# Designing a nanobody against a cupin type-2 domain protein

Target, a cupin type-2 domain-containing protein from Actinomycetes: MSGKDRPEGISPTAVEGAPGLWRVDLQRHDLSIEGREVIQSRVEFTPDSPPFKHFHPGEEIICVLQGSLEYTLEGQSPVVCNVGDALTVPYGVHHQARNVGTGVAVELATYVVEKGKPLLTKVE

Starting nanobody: EVQLVESGGGLVQPGRSLTLSCAASGFTVSRNLMGWYRQAPGKQRELVAAIVRDKTDYADSVKGRFTISRDNAKNSIYLQMNSLRPEDTALYYCAKSFFGLLPYFRESDVDYWGQGTQVTVSS

Predicted structure:
Amino acid sequence: MSGKDRPEGISPTAVEGAPGLWRVDLQRHDLSIEGREVIQSRVEFTPDSPPFKHFHPGEEIICVLQGSLEYTLEGQSPVVCNVGDALTVPYGVHHQARNVGTGVAVELATYVVEKGKPLLTKVE
Amino acid sequence: EVQLVESGGGLVQPGRSLTLSCAASGFTVSRNLMGWYRQAPGKQRELVAAIVRDKTDYADSVKGRFTISRDNAKNSIYLQMNSLRPEDTALYYCAKSFFGLLPYFRESDVDYWGQGTQVTVSS
């Protein structure tokens, strides 16, 4: 039996949150600012992962750890980020990320968000 | 399309057992954080039990009496409820979370809910 249930290059502990988009949730802590929390995850994108537009109830601070990811924030031209590049998605801004490489791409995502709201809301 | 369908609820006497089932479609339960929530009349919905990979977590009120389990071949989770008490009376919901780290399963992280199955414990 081959071990192909999990795509090559995806972390053994990752959980698939959407098609081709895998997450290793690293930490979650209340902030000293009341009503806010930090959530930090490694987000792992297979080359064929379909992008989807979504938003968060706070800022998402991104650093690319592996491969290349194209980020499209609503109202802005797409930008490609490579390893070591960073960007911030402002509160509530609709955005998507697309793997533009040939292997698994990885971002470190740090969400500074309102407690008690869904972390991710898809835009239909 | 993601669907969660609960079954196995019913009316039972205190001290008896029930097994709840949740059949999932549209995603793979073994790849996700899954759980059971319950809501008693007039109360807020509360986490009962959760499972991800090889880890489980339970509400204090059910530890030692309830067991969550998973059957990957049937793409289903279960809740074995032993030593049932009147306080366990509630509508029980199957839930899928987008966030996969125990013990951090919070209701706000649930992206799909089942319809619920009623458990009533009365003498």

The site spans target strands carrying Glu16, Trp22, Asp25, Arg28 and Glu37, with loops near both ends of the chain. Numbering is sequential along each chain rather than by an antibody scheme. All structures and outcomes here are computed, not measured.

Each variant is compared with its parent, the best design so far, beginning with the starting nanobody.

## 1. Positions 31, 52 and 53

Do proline in place of Arg31, phenylalanine in place of Val52 and aspartate in place of Arg53 strengthen predicted binding?

Result: No, predicted binding weakens. In the parent, Arg31 forms a salt bridge and a backbone hydrogen bond with target Glu16, while Arg53 bonds to the backbone of target Thr13. Proline has neither a charge nor a backbone NH, which may matter, but the variant cannot be placed reliably on the target.

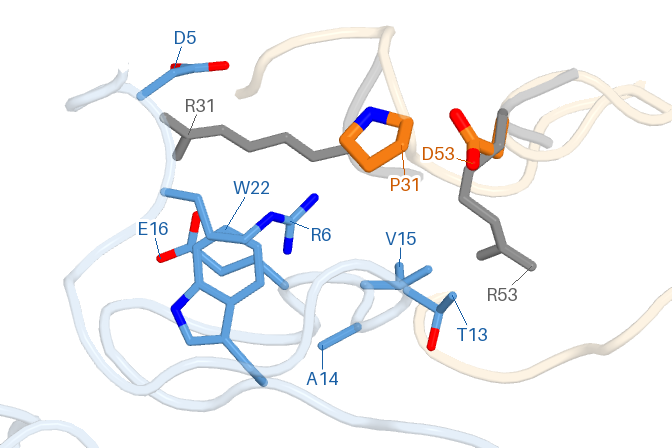
Proline at 31 and aspartate at 53 are overlaid on the parent's pose, with old side chains gray, new ones orange, and target residues including Thr13, Glu16 and Trp22 blue. Here and below, any dashes link polar atoms that lie close in one sampled model; the description keeps to bonds found in a majority of the models.

## 2. Positions 31, 106 and 109

Are lysine in place of Arg31, tyrosine in place of Arg106 and glutamine in place of Asp109 deleterious to modelled binding?

Result: Yes, they are predicted to be deleterious, and no dependable complex emerges. The parent's Arg106 pairs with target Glu37, and its Asp109 with target Arg28. Neutral side chains cannot keep either salt bridge, a plausible reason for the decline.

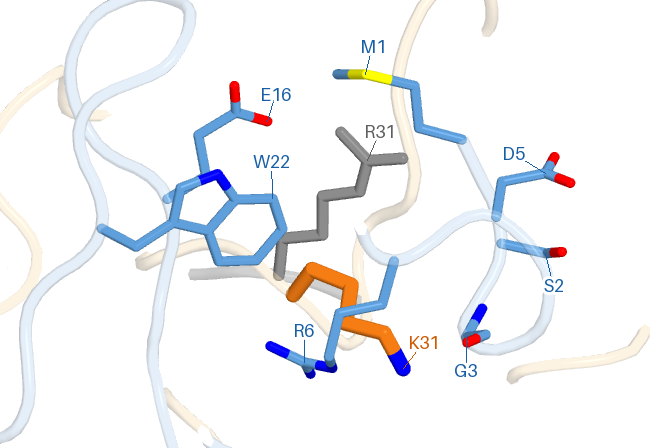
Lysine replaces Arg31, shown with target Asp5, Arg6, Glu16 and Trp22.

## 3. Positions 31, 53 and 104

With asparagine in place of both Arg31 and Arg53, and aspartate in place of Tyr104, how well is the nanobody expected to bind?

Result: Probably far better than before, and this variant becomes the parent. Asn31 gives up the salt bridge to target Glu16, keeps the backbone bond and the contact with Trp22, and hydrogen-bonds to target Arg6. Asn53 preserves the contacts with target Thr13.

Asp104 retains a backbone bond to target Arg28 and adds a salt bridge to it, while binder Leu101 gains contact with target Gln27. A less positive binder may suit the two target arginines better.

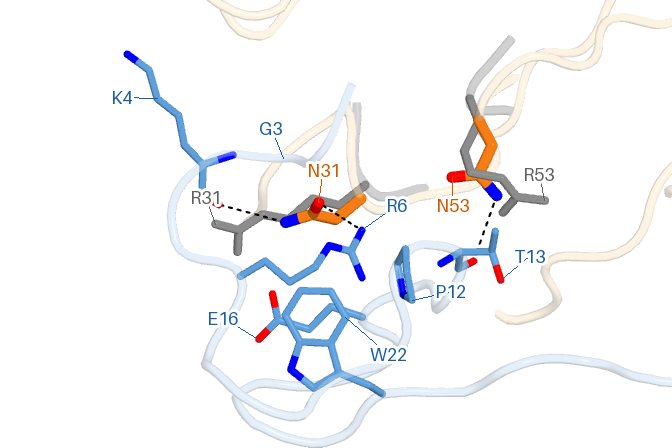
Asparagines replace Arg31 and Arg53, shown with target Arg6, Thr13, Glu16 and Trp22.

## 4. Positions 101 and 104

Does glutamate in place of both Leu101 and Asp104 bring about stronger predicted binding?

Result: No, predicted binding weakens greatly. Leu101 rested against target Gln27, whereas Glu101 puts a negative charge beside target Asp25, where repulsion is likely. Glu104 keeps its charge but hardly meets target Arg28, losing both the salt bridge and the backbone bond. Binder Asn53 also lets go of target Thr13.

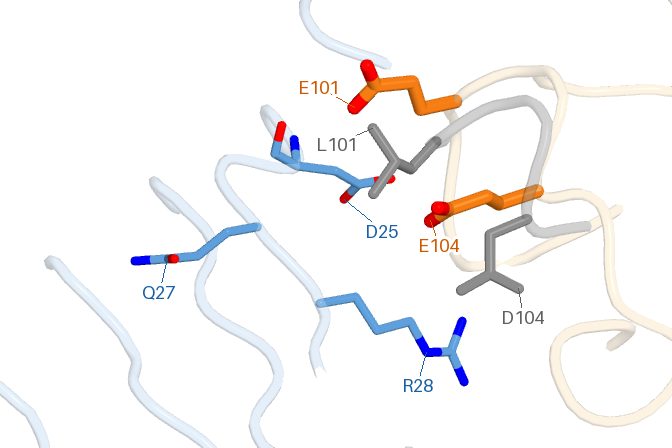
Glutamates replace Leu101 and Asp104, shown with target Asp25, Gln27 and Arg28.

## 5. Positions 31, 52 and 104

Are arginine in place of Asn31, alanine in place of Val52 and tyrosine in place of Asp104 deleterious to computed binding?

Result: Yes, the predicted harm is large, and the binding arrangement is uncertain. The two reversions remove the side chains that bonded to target Arg6 and Arg28. Val52 only grazes target Val15, so its contacts say little about alanine's part.

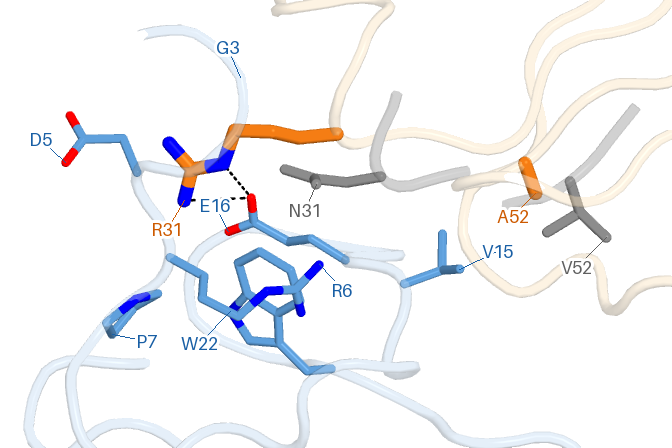
Arginine at 31 and alanine at 52 appear with target Arg6, Val15, Glu16 and Trp22.

## 6. Positions 31 and 53

With arginine in place of both Asn31 and Asn53, how well is the nanobody expected to bind?

Result: Probably far less well than before. Arg31 regains its salt bridge to target Glu16 but lacks the bond to target Arg6, and Arg53 meets target Thr13 much as asparagine did. Because Asp104 stays, this shows that the asparagines matter as a pair, though not which matters more. Added positive charge near target Lys4 and Arg6 may outweigh the recovered bridge.

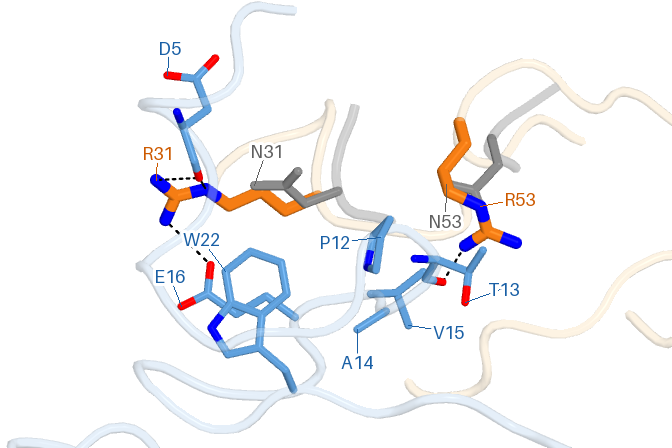
Arginines replace Asn31 and Asn53, shown with target Asp5, Thr13, Glu16 and Trp22.

## 7. Positions 30 and 31

Do threonine in place of Ser30 and serine in place of Asn31 strengthen modelled binding?

Result: No, modelled binding falls sharply, leaving no trustworthy structure. Ser30 has no lasting target contact, while Asn31 reaches target Arg6 and Trp22. Serine may be too short to do the same, although threonine could also disturb CDR1.

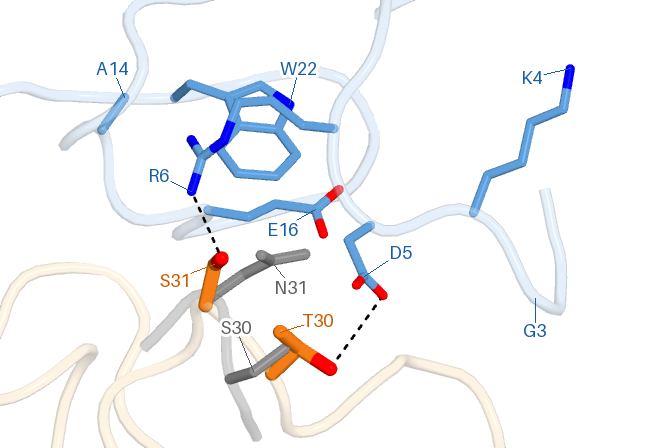
Threonine at 30 and serine at 31 appear with target Lys4, Arg6, Glu16 and Trp22.

## 8. Positions 31, 98 and 99

Are serine in place of Asn31, aspartate in place of Phe98 and glycine in place of Phe99 deleterious to predicted binding?

Result: Yes, they are predicted to be severely deleterious. In the parent, Phe98 lies against target Arg23, Leu119 and Leu120, and Phe99 against target Asp25, Arg28 and Ile39. The new contacts are unresolved, but removing both rings probably strips away much of CDR3's nonpolar packing, on top of losing Asn31.

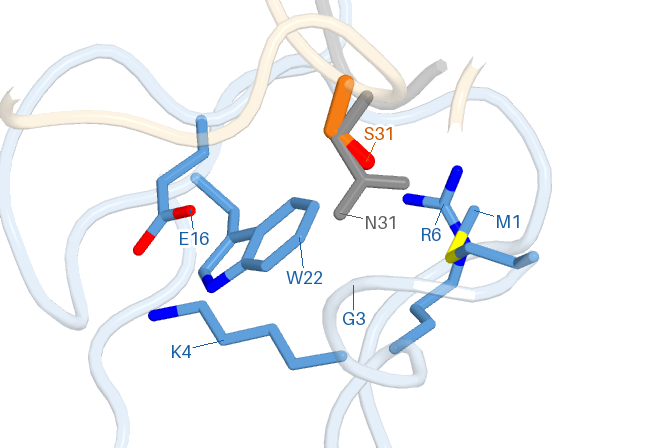
Serine replaces Asn31, shown with target Lys4, Arg6, Glu16 and Trp22.

## 9. Positions 31, 52 and 98

With glutamine in place of Asn31, tryptophan in place of Val52 and isoleucine in place of Phe98, how well is the nanobody expected to bind?

Result: Probably much less well, with no clear placement on the target. Glutamine may overreach target Arg6, tryptophan may crowd target Val15, and branched isoleucine may fit poorly where a flat ring lay. These possibilities cannot be separated.

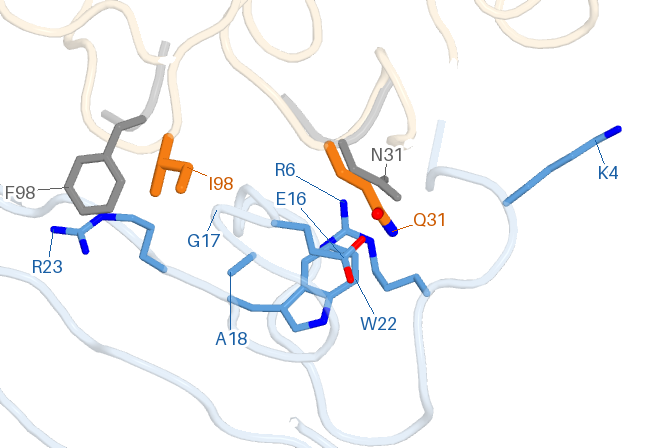
Glutamine at 31 and isoleucine at 98 are overlaid on the parent's pose with target Arg6, Trp22 and Arg23.

## 10. Positions 98, 104 and 106

Do aspartate in place of Phe98, tyrosine in place of Asp104 and histidine in place of Arg106 strengthen computed binding?

Result: No, computed binding weakens, and the nanobody shifts. Asp98 finds a salt bridge with target Lys122 and His106 touches target Gly116, but the bridges from 104 and 106 to target Arg28 and Glu37 disappear. Binder Phe99 leaves its patch for target Gly17, Leu21 and Phe52. The new contacts apparently fail to repay those lost.

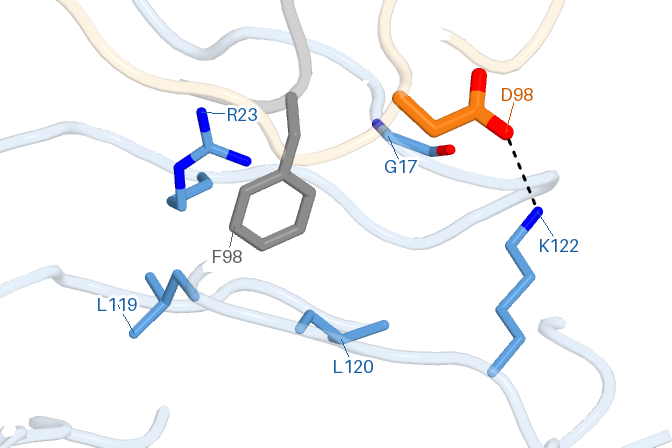
Aspartate replaces Phe98, shown with target Gly17, Arg23, Leu119, Leu120 and Lys122.

## 11. Positions 31, 32 and 112

Are glutamate in place of Asn31, phenylalanine in place of Asn32 and tryptophan in place of Tyr112 deleterious to modelled binding?

Result: Yes, the modelled loss is large, and no reliable complex is found. Target Glu16, whose backbone bonds to position 31, may repel the glutamate. Asn32 only brushes target residues 15 to 17, and Tyr112 target Lys122, so those contacts explain little.

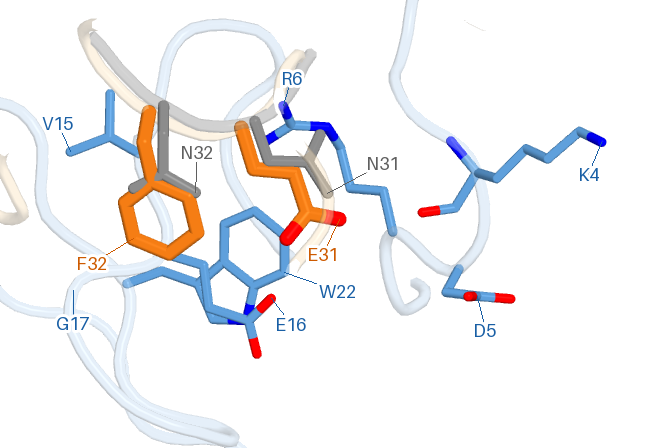
Glutamate at 31 and phenylalanine at 32 are overlaid on the parent's pose with target Arg6, Val15, Glu16 and Gly17.

## 12. Positions 31 and 99

With leucine in place of Asn31 and methionine in place of Phe99, how well is the nanobody expected to bind?

Result: Probably better than before, and this variant becomes the parent. Leu31 keeps the backbone bond to target Glu16 and nestles against Lys4, Arg6 and Trp22, whose aliphatic stems and ring plausibly suit a nonpolar neighbour. Target Arg6 now hydrogen-bonds to binder Asn53 instead.

Flexible Met99 still touches target Asp25 and Ile39 but trades Arg28 for Leu119. Binder Thr28 gains contact with target Lys4, while Leu101 leaves target Gln27. Neither replacement can be credited alone.

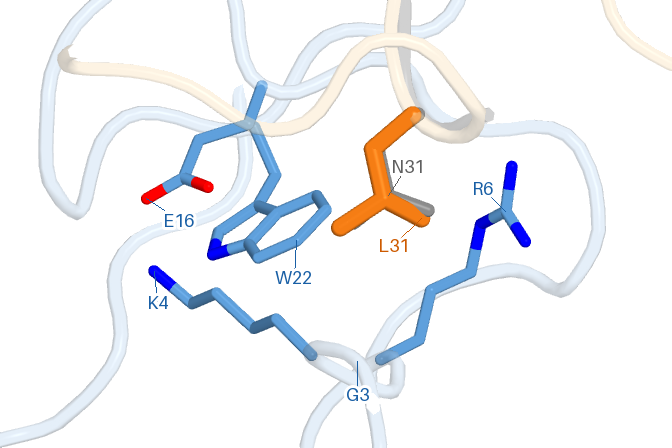
Leucine replaces Asn31, shown with target Lys4, Arg6, Glu16 and Trp22.

## 13. Positions 30, 96 and 109

Do tyrosine in place of Ser30 and leucine in place of both Lys96 and Asp109 strengthen predicted binding?

Result: No, predicted binding is far weaker, and the fit is undetermined. Leucine side chains can reproduce neither Lys96's hydrogen bond to the backbone of target Gly17 nor Asp109's salt bridge to target Arg28, which may explain the loss. Tyrosine also adds bulk where Ser30 skims target Arg6.

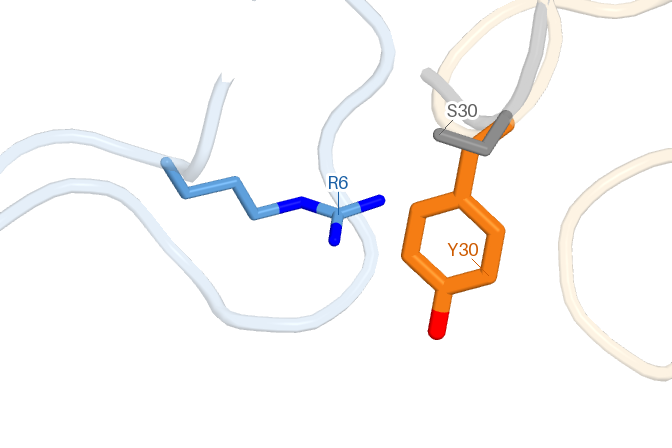
Tyrosine at 30 is overlaid on the parent's pose with target Arg6.

## 14. Positions 96 and 106

Are asparagine in place of Lys96 and lysine in place of Arg106 deleterious to computed binding?

Result: Yes, computed binding suffers greatly, with no convincing arrangement. Arg106 lies against target Arg28, despite their like charges, while pairing with target Glu37. Lysine keeps the charge but lacks the flat guanidinium group that may permit this. Asparagine at 96 may also fall short of target Gly17.

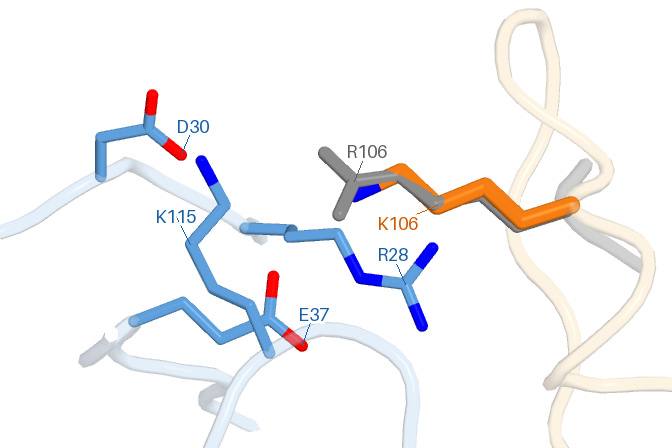
Lysine at 106 is overlaid on the parent's pose with target Arg28, Asp30 and Glu37.

## 15. Positions 100 and 106

With glutamine in place of Gly100 and valine in place of Arg106, how well is the nanobody expected to bind?

Result: Probably far less well, and its position is uncertain. Gly100 bonds through its backbone to target Asp25, a close approach that a side chain could hinder. Valine cannot supply the salt bridge to target Glu37.

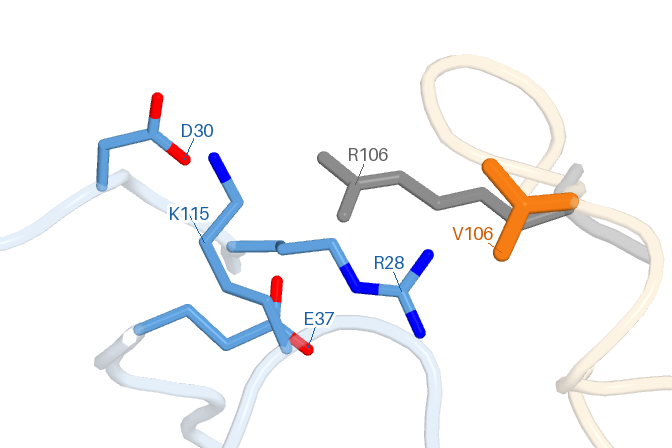
Valine at 106 is overlaid on the parent's pose with target Arg28, Asp30 and Glu37.

## 16. Positions 32 and 101

Do histidine in place of Asn32 and arginine in place of Leu101 bring about stronger modelled binding?

Result: No, modelled binding drops steeply. Leu101 rests on target Asp25, so arginine might seem a natural partner, yet no credible complex results. Histidine enlarges a residue that only lightly meets target residues 15 to 17. The contacts do not settle the cause.

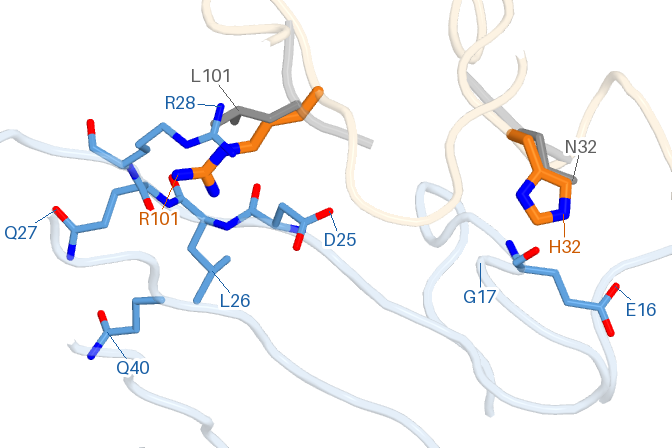
Histidine at 32 and arginine at 101 are overlaid on the parent's pose with target Glu16, Gly17, Asp25 and Gln27.

## The final design and what the target favors

The best design is variant 12: EVQLVESGGGLVQPGRSLTLSCAASGFTVSLNLMGWYRQAPGKQRELVAAIVNDKTDYADSVKGRFTISRDNAKNSIYLQMNSLRPEDTALYYCAKSFMGLLPDFRESDVDYWGQGTQVTVSS

It carries Leu31, Asn53, Met99 and Asp104, has a confidently modelled interface, and is predicted to bind far better than the starting nanobody.

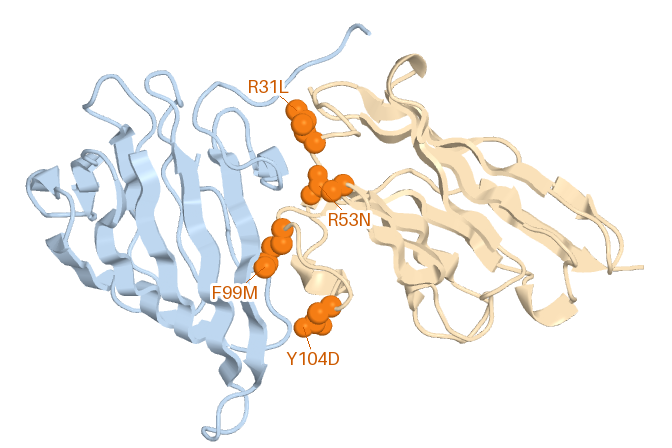
The final complex shows the target in pale blue, the binder in pale orange, and side chains that differ from the start as orange spheres.

In CDR1 and CDR2, the predictions favor neutral side chains of suitable shape. Leucine at 31 sits against target Lys4, Arg6 and Trp22 while its backbone bonds to Glu16; asparagine also serves there. Asparagine at 53 links target Arg6 and Thr13.

In CDR3, they favor a nonpolar stretch: an aromatic ring at 98 against target Leu21, Arg23 and Leu120, methionine at 99 against Ile39 and Leu119, and glycine and leucine at 100 and 101 beside Asp25. Charged residues flank it, with binder Lys96 reaching the backbone of target Gly17, Asp104 and Asp109 pairing with target Arg28, and Arg106 with target Glu37.

The predictions disfavor arginines at 31 and 53 together, a charge at 101, and loss of Phe98 or the CDR3 salt bridges. Even conservative replacements at 104 and 106 appear in much poorer variants. Since every variant combines replacements, preferences at single positions remain inferences.